User: The target is bacterial D-aminoacyl-tRNA deacylase.

Target sequence: MKLVIQRVALASVTVDGKTIASVGQGLLILVGFTHSDTLEEIFPTIEKILKLRIFADQAKPINISIQDIQGEILLVPQFTLYADCKGGNRPSFIDAMKPEPAKILYEQFVKEFQKKWPKTSSGIFGADMKVSLVNDGPVTIVLPS

Starting minibinder: GTIYILYSEEKLKEEAEAMKETMEEFAEPGFEVKVIPSGTEEFQEARDLLLNESYKKDDVFVSLN

The two are predicted to dock like this:
């Protein structure tokens, strides 16, 4: 599983000129799966994200979690996080989970995330998504595992 | 693995040290957490790890701008 986590002031997803998801202050999370990923990794991953203390309080610029600020989360499926560019100018996606199992696992990830944090929105798997954001910082965290 | 905290400007040094504290709580035991200012060889080396996909599977990259 690969994650790119961005602290945002706002973010949204537009499909065919229509906004389908929108969040205020919180996190934009790009999510990609590899062939070995299962539902078992989803639960600990959600807990780690919710506990991650990367928001400011009155004393420190990096000290409190998204739960502490009652922030919102926008999940976006992004298989190209598994792009392999080492073999030339055309990327390979051999390590990306196949679309059918990836859709199932992504939808489970969204469902479990929304159970833990109801302030969670998602893009649409397989749609031509236009993702917009205003970074808060920027603060970007890449989990390339 | 290693957590690389890359920051772009000297004024961000205190924020980078606060991020180090949070990343040490986030990380499994035995992780190394590095705070790396821009304009150093270490900064360019860390960027090259990410760009060339030469990082370890469990490495983490944090960018502060």
């Amino acid at each position: 599983m690969k994650l790119v986590i961005q602290r945002v002031a706002l973010a949204s997803v537009t499909v065919d000129g229509k906004t389908i998801a929108s969040v205020g202050q919180g996190l934009l999370i790009l999510v990609g799966f590899t062939h070995s990923d299962t539902l078992e990794e989803i639960f600990p991953t959600i807990e780690k994200i919710l506990k991650l203390r990367i928001f400011a309080d009155q004393a420190k610029p990096i000290n409190i979690s998204i739960q502490d600020i009652q922030g919102e989360i926008l999940l976006v499926p992004q298989f190209t996080l598994y792009a392999d560019c080492k073999g030339g100018n055309r990327p390979s996606f051999i390590d990306a989970m196949k679309p059918e199992p990836a859709k199932i696992l992504y939808e489970q990830f969204v469902k479990e995330f929304q159970k833990k944090w109801p302030k969670t929105s998602s893009g649409i798997f397989g749609a031509d998504m236009k993702v917009s954001l205003v970074n808060d910082g920027p603060v970007t965290i890449v989990l390339p595992s | 693995g290693t957590i690389y905290i890359l920051y772009s400007e000297e004024k961000l040094k205190e924020e980078a040290e606060a991020m180090k504290e949070t990343m040490e709580e986030f990380a499994e035991p035995g992780f190394e957490v590095k705070v790396i200012p821009s304009g150093t060889e270490e900064f360019q080396e860390a960027r090259d790890l990410l760009l060339n996909e030469s990082y370890k599977k469990d490495d983490v990259f944090v960018s502060l701008n």

Advisor: Every structure and binding outcome here is a prediction, with no measured affinity behind it.

User: What does A18→W/T22→K/F61→S/V62→Y do to the binder?

Advisor: It is expected to hurt badly, so the start remains the baseline. Originally, binder A18 and T22 touch target I62, while F61 and V62 lie along target I141, V142 and P144. The new design has no reliable placement. Crowding is plausible, but no single substitution can be blamed.

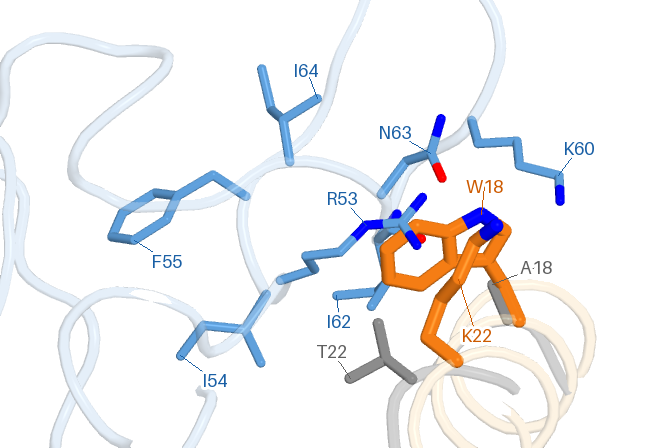
A18→W/T22→K overlaid on the earlier pose near target R53 and I62, with old side chains gray, new ones orange and target residues blue. Throughout, dashed lines are the polar contacts of just the one model drawn; the text goes by what most predictions agree on, which may be fewer bonds.

User: What about E15→A/T22→V/V60→I/L64→I?

Advisor: This set is expected to help and becomes the baseline. Binder V22 loses threonine's hydrogen bond to the target R53 backbone but still rests against R53 and I62, suggesting that nonpolar packing suffices. A15 keeps target P61 while losing I62, I60 still meets target L143, and I64 leaves target V139 to graze P138. Their individual contributions are unresolved.

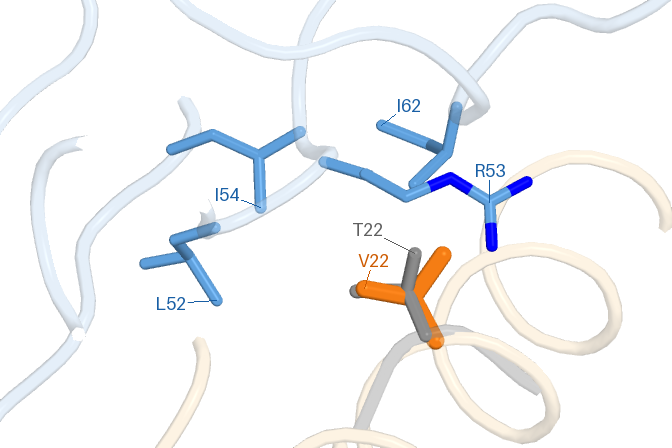
T22→V beside target L52, R53, I54 and I62.

User: And E25→D/D48→P/K57→N/I60→P?

Advisor: Together they are expected to hurt. In the baseline, binder E25 forms a salt bridge with target R53, and K57 and I60 touch target S145 and L143. The new contacts are uncertain. Proline lacks a backbone NH, so it may disrupt the binder's second helix and third strand.

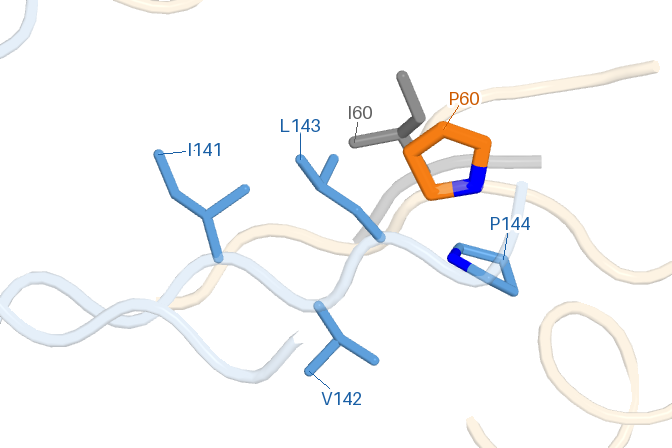
I60→P near target I141 through P144.

User: How does A18→K fare alone?

Advisor: It is expected to hurt severely. The binder's small alanine sits against target I62, whereas lysine leaves no dependable bound arrangement. A long, charged side chain probably fits poorly against this nonpolar spot.

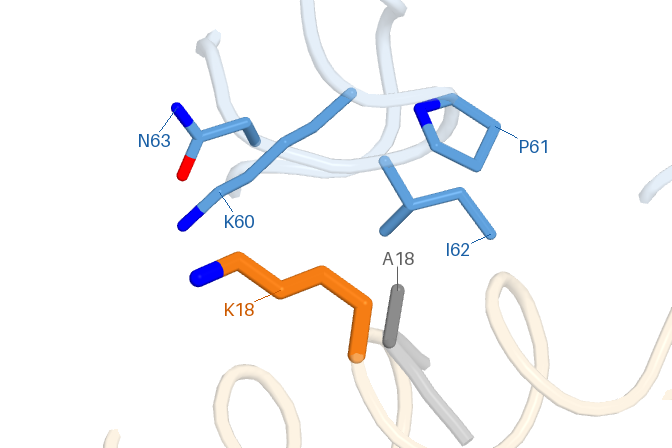
A18→K beside target K60, P61 and I62.

User: What happens with F26→W?

Advisor: Tryptophan is expected to help, and it joins the baseline. Like phenylalanine, it lies against target K48 and L52 from the binder's first helix, but it adds hydrogen bonding with K48, including to its backbone. Binder M23 also gains contact with target L52. The indole's broad face and NH donor may suit this partly polar site.

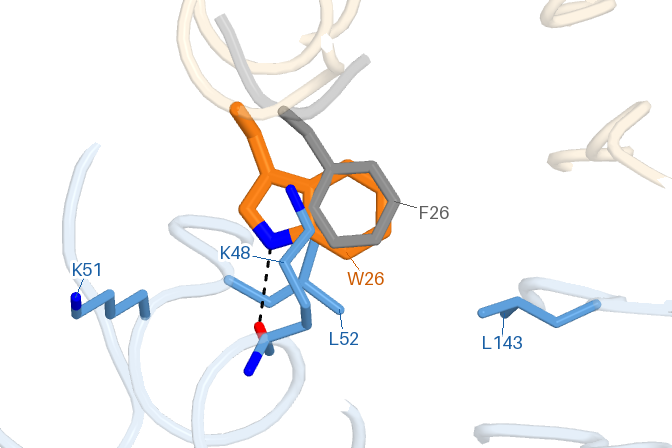
F26→W among target K48, K51, L52 and L143.

User: How about V22→T/W26→F/A46→I/E53→G?

Advisor: This design is expected to hurt greatly. Binder T22 regains its bond to the target R53 backbone but loses I62, and F26 loses the bond to the target K48 backbone. G53 bonds through its backbone to target K86, while I46 has no lasting contact. Weaker anchoring of the first helix may contribute.

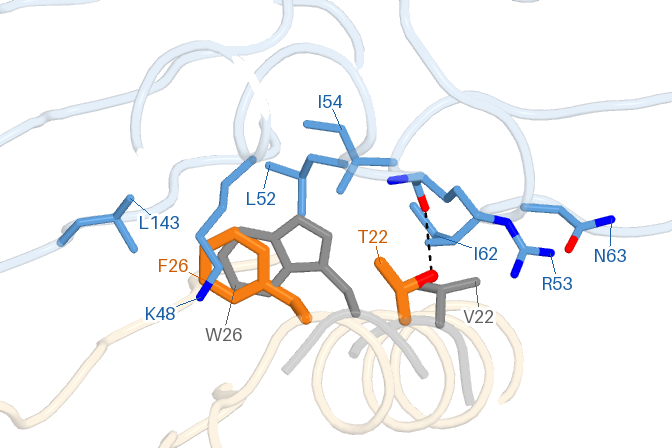
W26→F/V22→T near target K48, L52, R53 and I62.

User: What does E53→W do?

Advisor: It is expected to hurt. Binder loop residue E53 touches target K86 and sits near the similarly charged D84. Tryptophan removes that repulsion and touches target A83, D84 and K86, so the contacts do not explain the result.

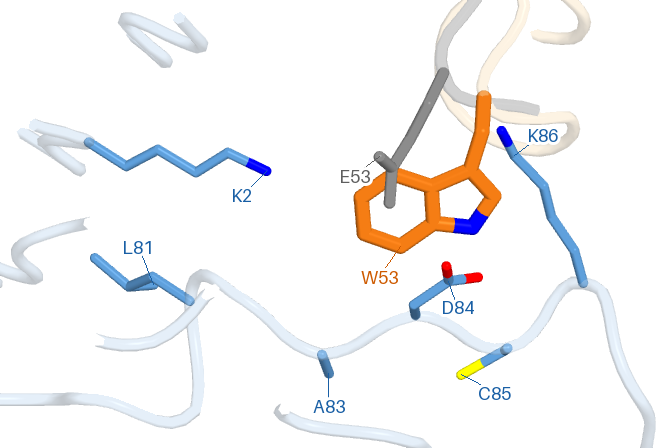
E53→W near target K2, A83, D84 and K86.

User: And F61→V?

Advisor: Valine here is expected to hurt. The binder strand keeps its backbone hydrogen bond to target V142 but loses contact with P144. Valine generally suits strands, yet it seems too short to reach the proline as the aromatic ring does.

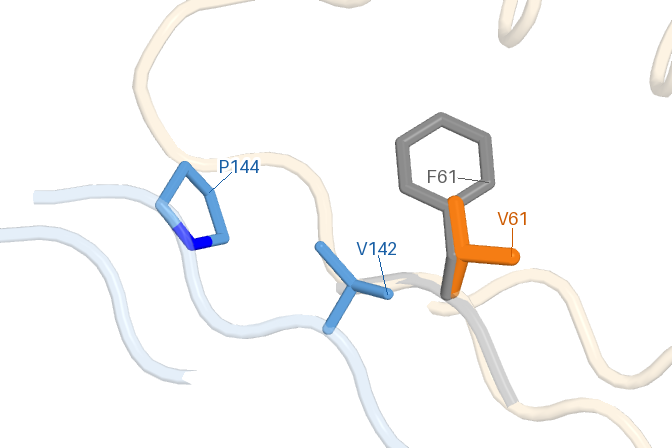
F61→V beside target V142 and P144.

User: What comes of M19→W?

Advisor: The substitution is expected to hurt substantially. Binder M19 touches target I54 and I62, and tryptophan additionally reaches V139 and I141. However, binder A15, A18 and E21 lose their respective contacts with target P61, I62 and K60. The bulky ring may wedge the helix away from that loop.

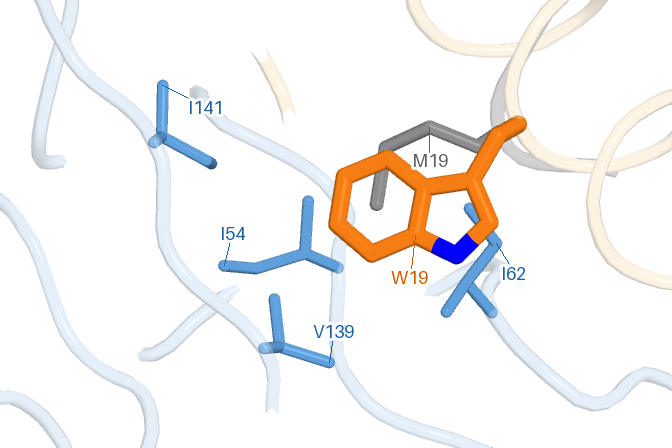
M19→W among target I54, I62, V139 and I141.

User: How does W26→Y compare?

Advisor: It is expected to hurt sharply. Tyrosine keeps target L52, but its other packing and its hydrogen bond shift from target K48 to K51, and binder M23 loses L52. Apparently an aromatic donor is not enough, and tryptophan's shape matters.

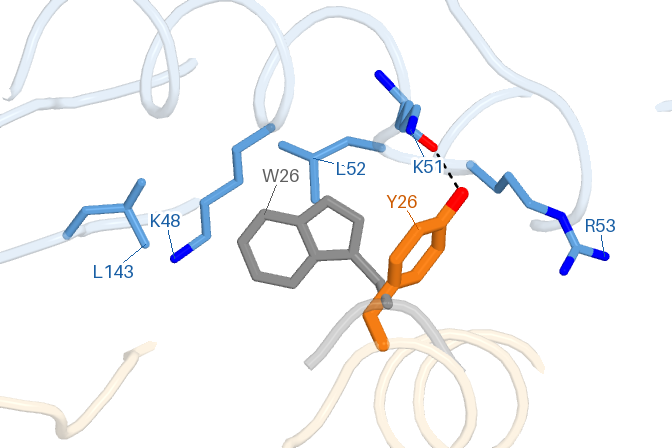
W26→Y near target K48, K51 and L52.

User: What about W26→F/E41→D/L49→Q/I64→L?

Advisor: These are expected to hurt considerably. Binder L64 recovers target V139, but F26 loses hydrogen bonding with target K48. Binder positions 41 and 49 make no consistent target contact before or after. Removing tryptophan probably contributes, given its benefit alone.

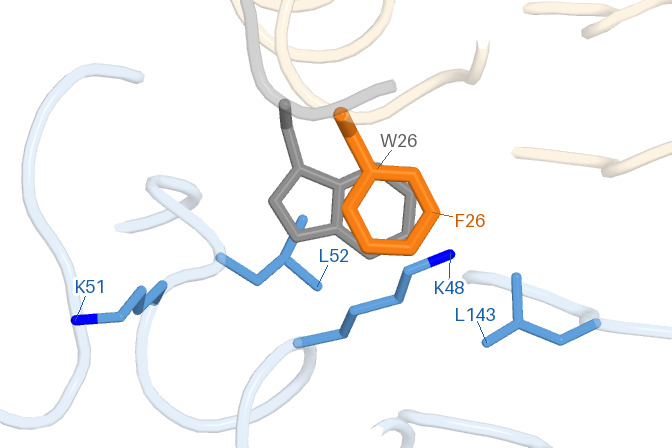
W26→F beside target K48, K51, L52 and L143.

User: And E25→T?

Advisor: Little change is expected, and the baseline keeps E25. Threonine gives up the salt bridge and only brushes target R53, while binder M23 loses target L52. Neither interaction appears essential.

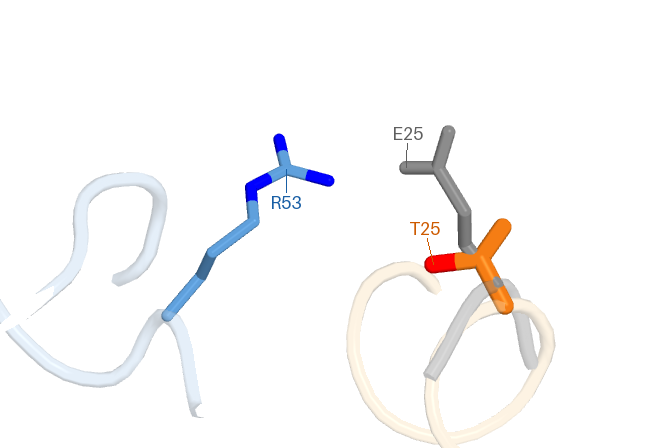
E25→T beside target R53.

User: What does M19→F do?

Advisor: Phenylalanine is expected to hurt. It retains target I54 and I62 and adds V139 and I141, so the contacts alone give no explanation. Since both aromatic replacements fare worse, flexible methionine may simply fit this space better.

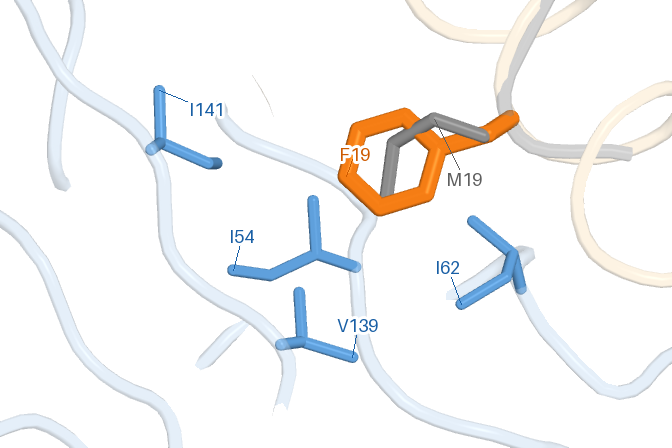
M19→F among target I54, I62, V139 and I141.

User: How does W26→F/L51→I/E53→G/Y55→W fare?

Advisor: The combination is expected to hurt badly. Binder F26 loses hydrogen bonding with target K48. Y55's bond to target K2 and packing against P144 give way to glancing contacts, G53 only skims target K86, and binder position 51 stays off the interface. The losses may accumulate across helix and loop.

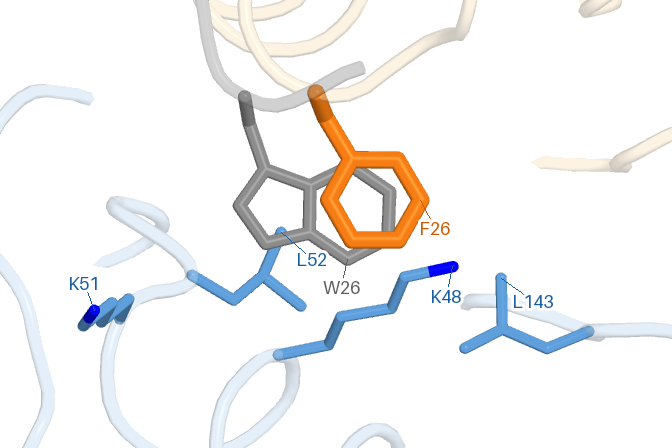
W26→F near target K48, L52 and L143.

User: What about M23→S/E53→Y/F61→V/S63→Y?

Advisor: They are expected to hurt heavily. The baseline residues meet target L52, K86, V142 and T140, respectively, but this design cannot be placed reliably. F61→V is unfavorable alone, and the share of the others is unknown.

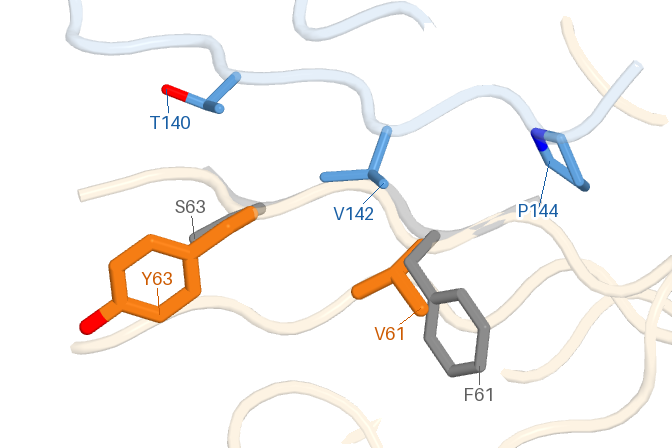
F61→V/S63→Y along target T140, V142 and P144.

User: And M19→F/V22→T/W26→M/N65→V?

Advisor: This set is expected to hurt greatly. It alters three binder helix residues that cover target K48, L52, R53, I54 and I62, plus the terminal residue against target P138. No trustworthy complex emerges, though M19→F and the loss of tryptophan are plausible contributors.

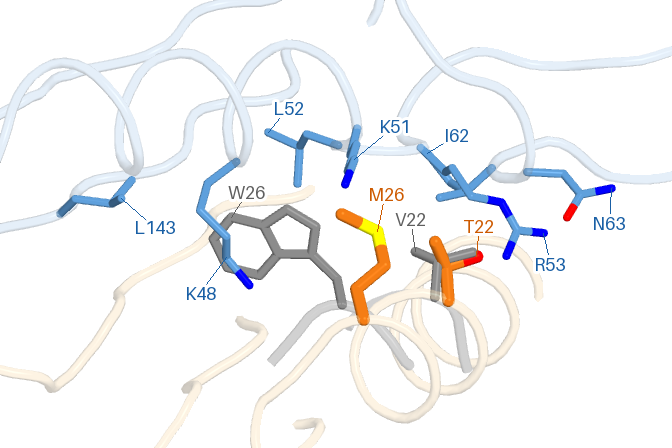
W26→M/V22→T overlaid on the earlier pose near target K48, L52, R53 and I62.

User: What happens with E14→W/V22→P/S63→V/I64→W?

Advisor: It is expected to hurt severely. In the baseline, binder E14 touches target P61, V22 meets target R53 and I62, and S63 and I64 lie by target T140 and P138. The new placement is uncertain. Proline may distort the helix, but its effect is not isolated.

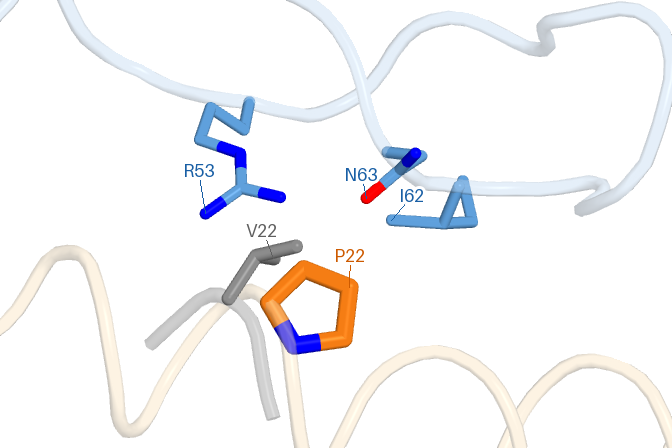
V22→P near target R53, I62 and N63.

User: How about F31→Q?

Advisor: Glutamine is expected to help, and it enters the baseline. Neither residue at this binder loop position holds a target contact, but binder E28 and E53 gain salt bridges with target K48 and K2, respectively. The benefit is probably indirect, perhaps through a change in how the loop settles.

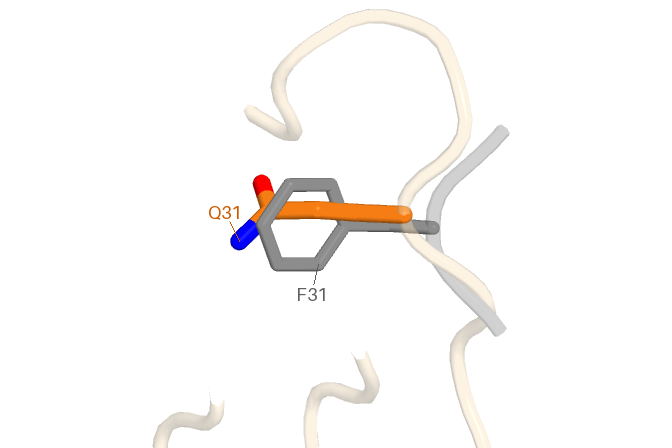
F31→Q, with no target residue close enough to draw.

User: Which design is best overall?

Advisor: The one carrying E15→A/T22→V/F26→W/F31→Q/V60→I/L64→I is predicted to bind far better than the start, with a confidently modelled interface.

Final sequence: GTIYILYSEEKLKEAAEAMKEVMEEWAEPGQEVKVIPSGTEEFQEARDLLLNESYKKDDIFVSIN

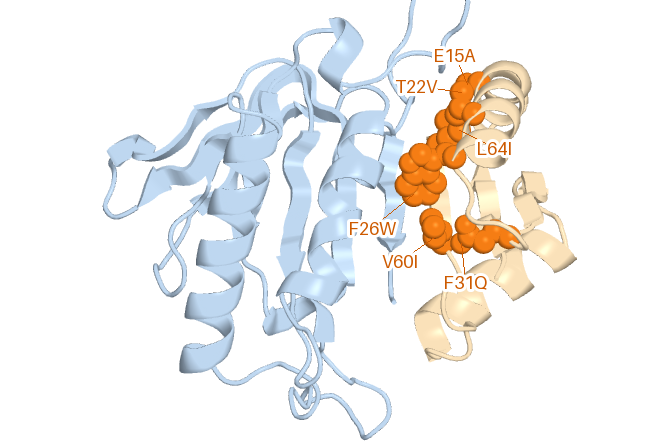
The final complex, with the target pale blue, the binder pale orange and side chains that differ from the start as orange spheres.

User: What does this target want from a binder?

Advisor: The predictions favor a closely fitting helix and a paired strand. On the binder helix, that means small A18 against target I62, flexible, nonpolar M19 against target I54 and I62, and W26 packing and hydrogen bonding at target K48. Compact V22 fits by target R53, though its support comes only from combined substitutions.

On the binder strand, F61 and S63 pair through their backbones with target V142 and T140, and the F61 ring reaches target P144. Nonpolar I60 and V62 meet target L143 and I141. Around the edges, binder Y55 and E53 engage target K2, E21 and E28 pair with target K60 and K48, and polar Q31 is favored outside the interface.

The predictions argue against lysine at binder position 18, bulky rings at 19, smaller aromatics at 26, tryptophan at 53, valine at 61 and, less certainly, prolines within helices or strands. They favor side chains that fit over those that merely touch more of the target.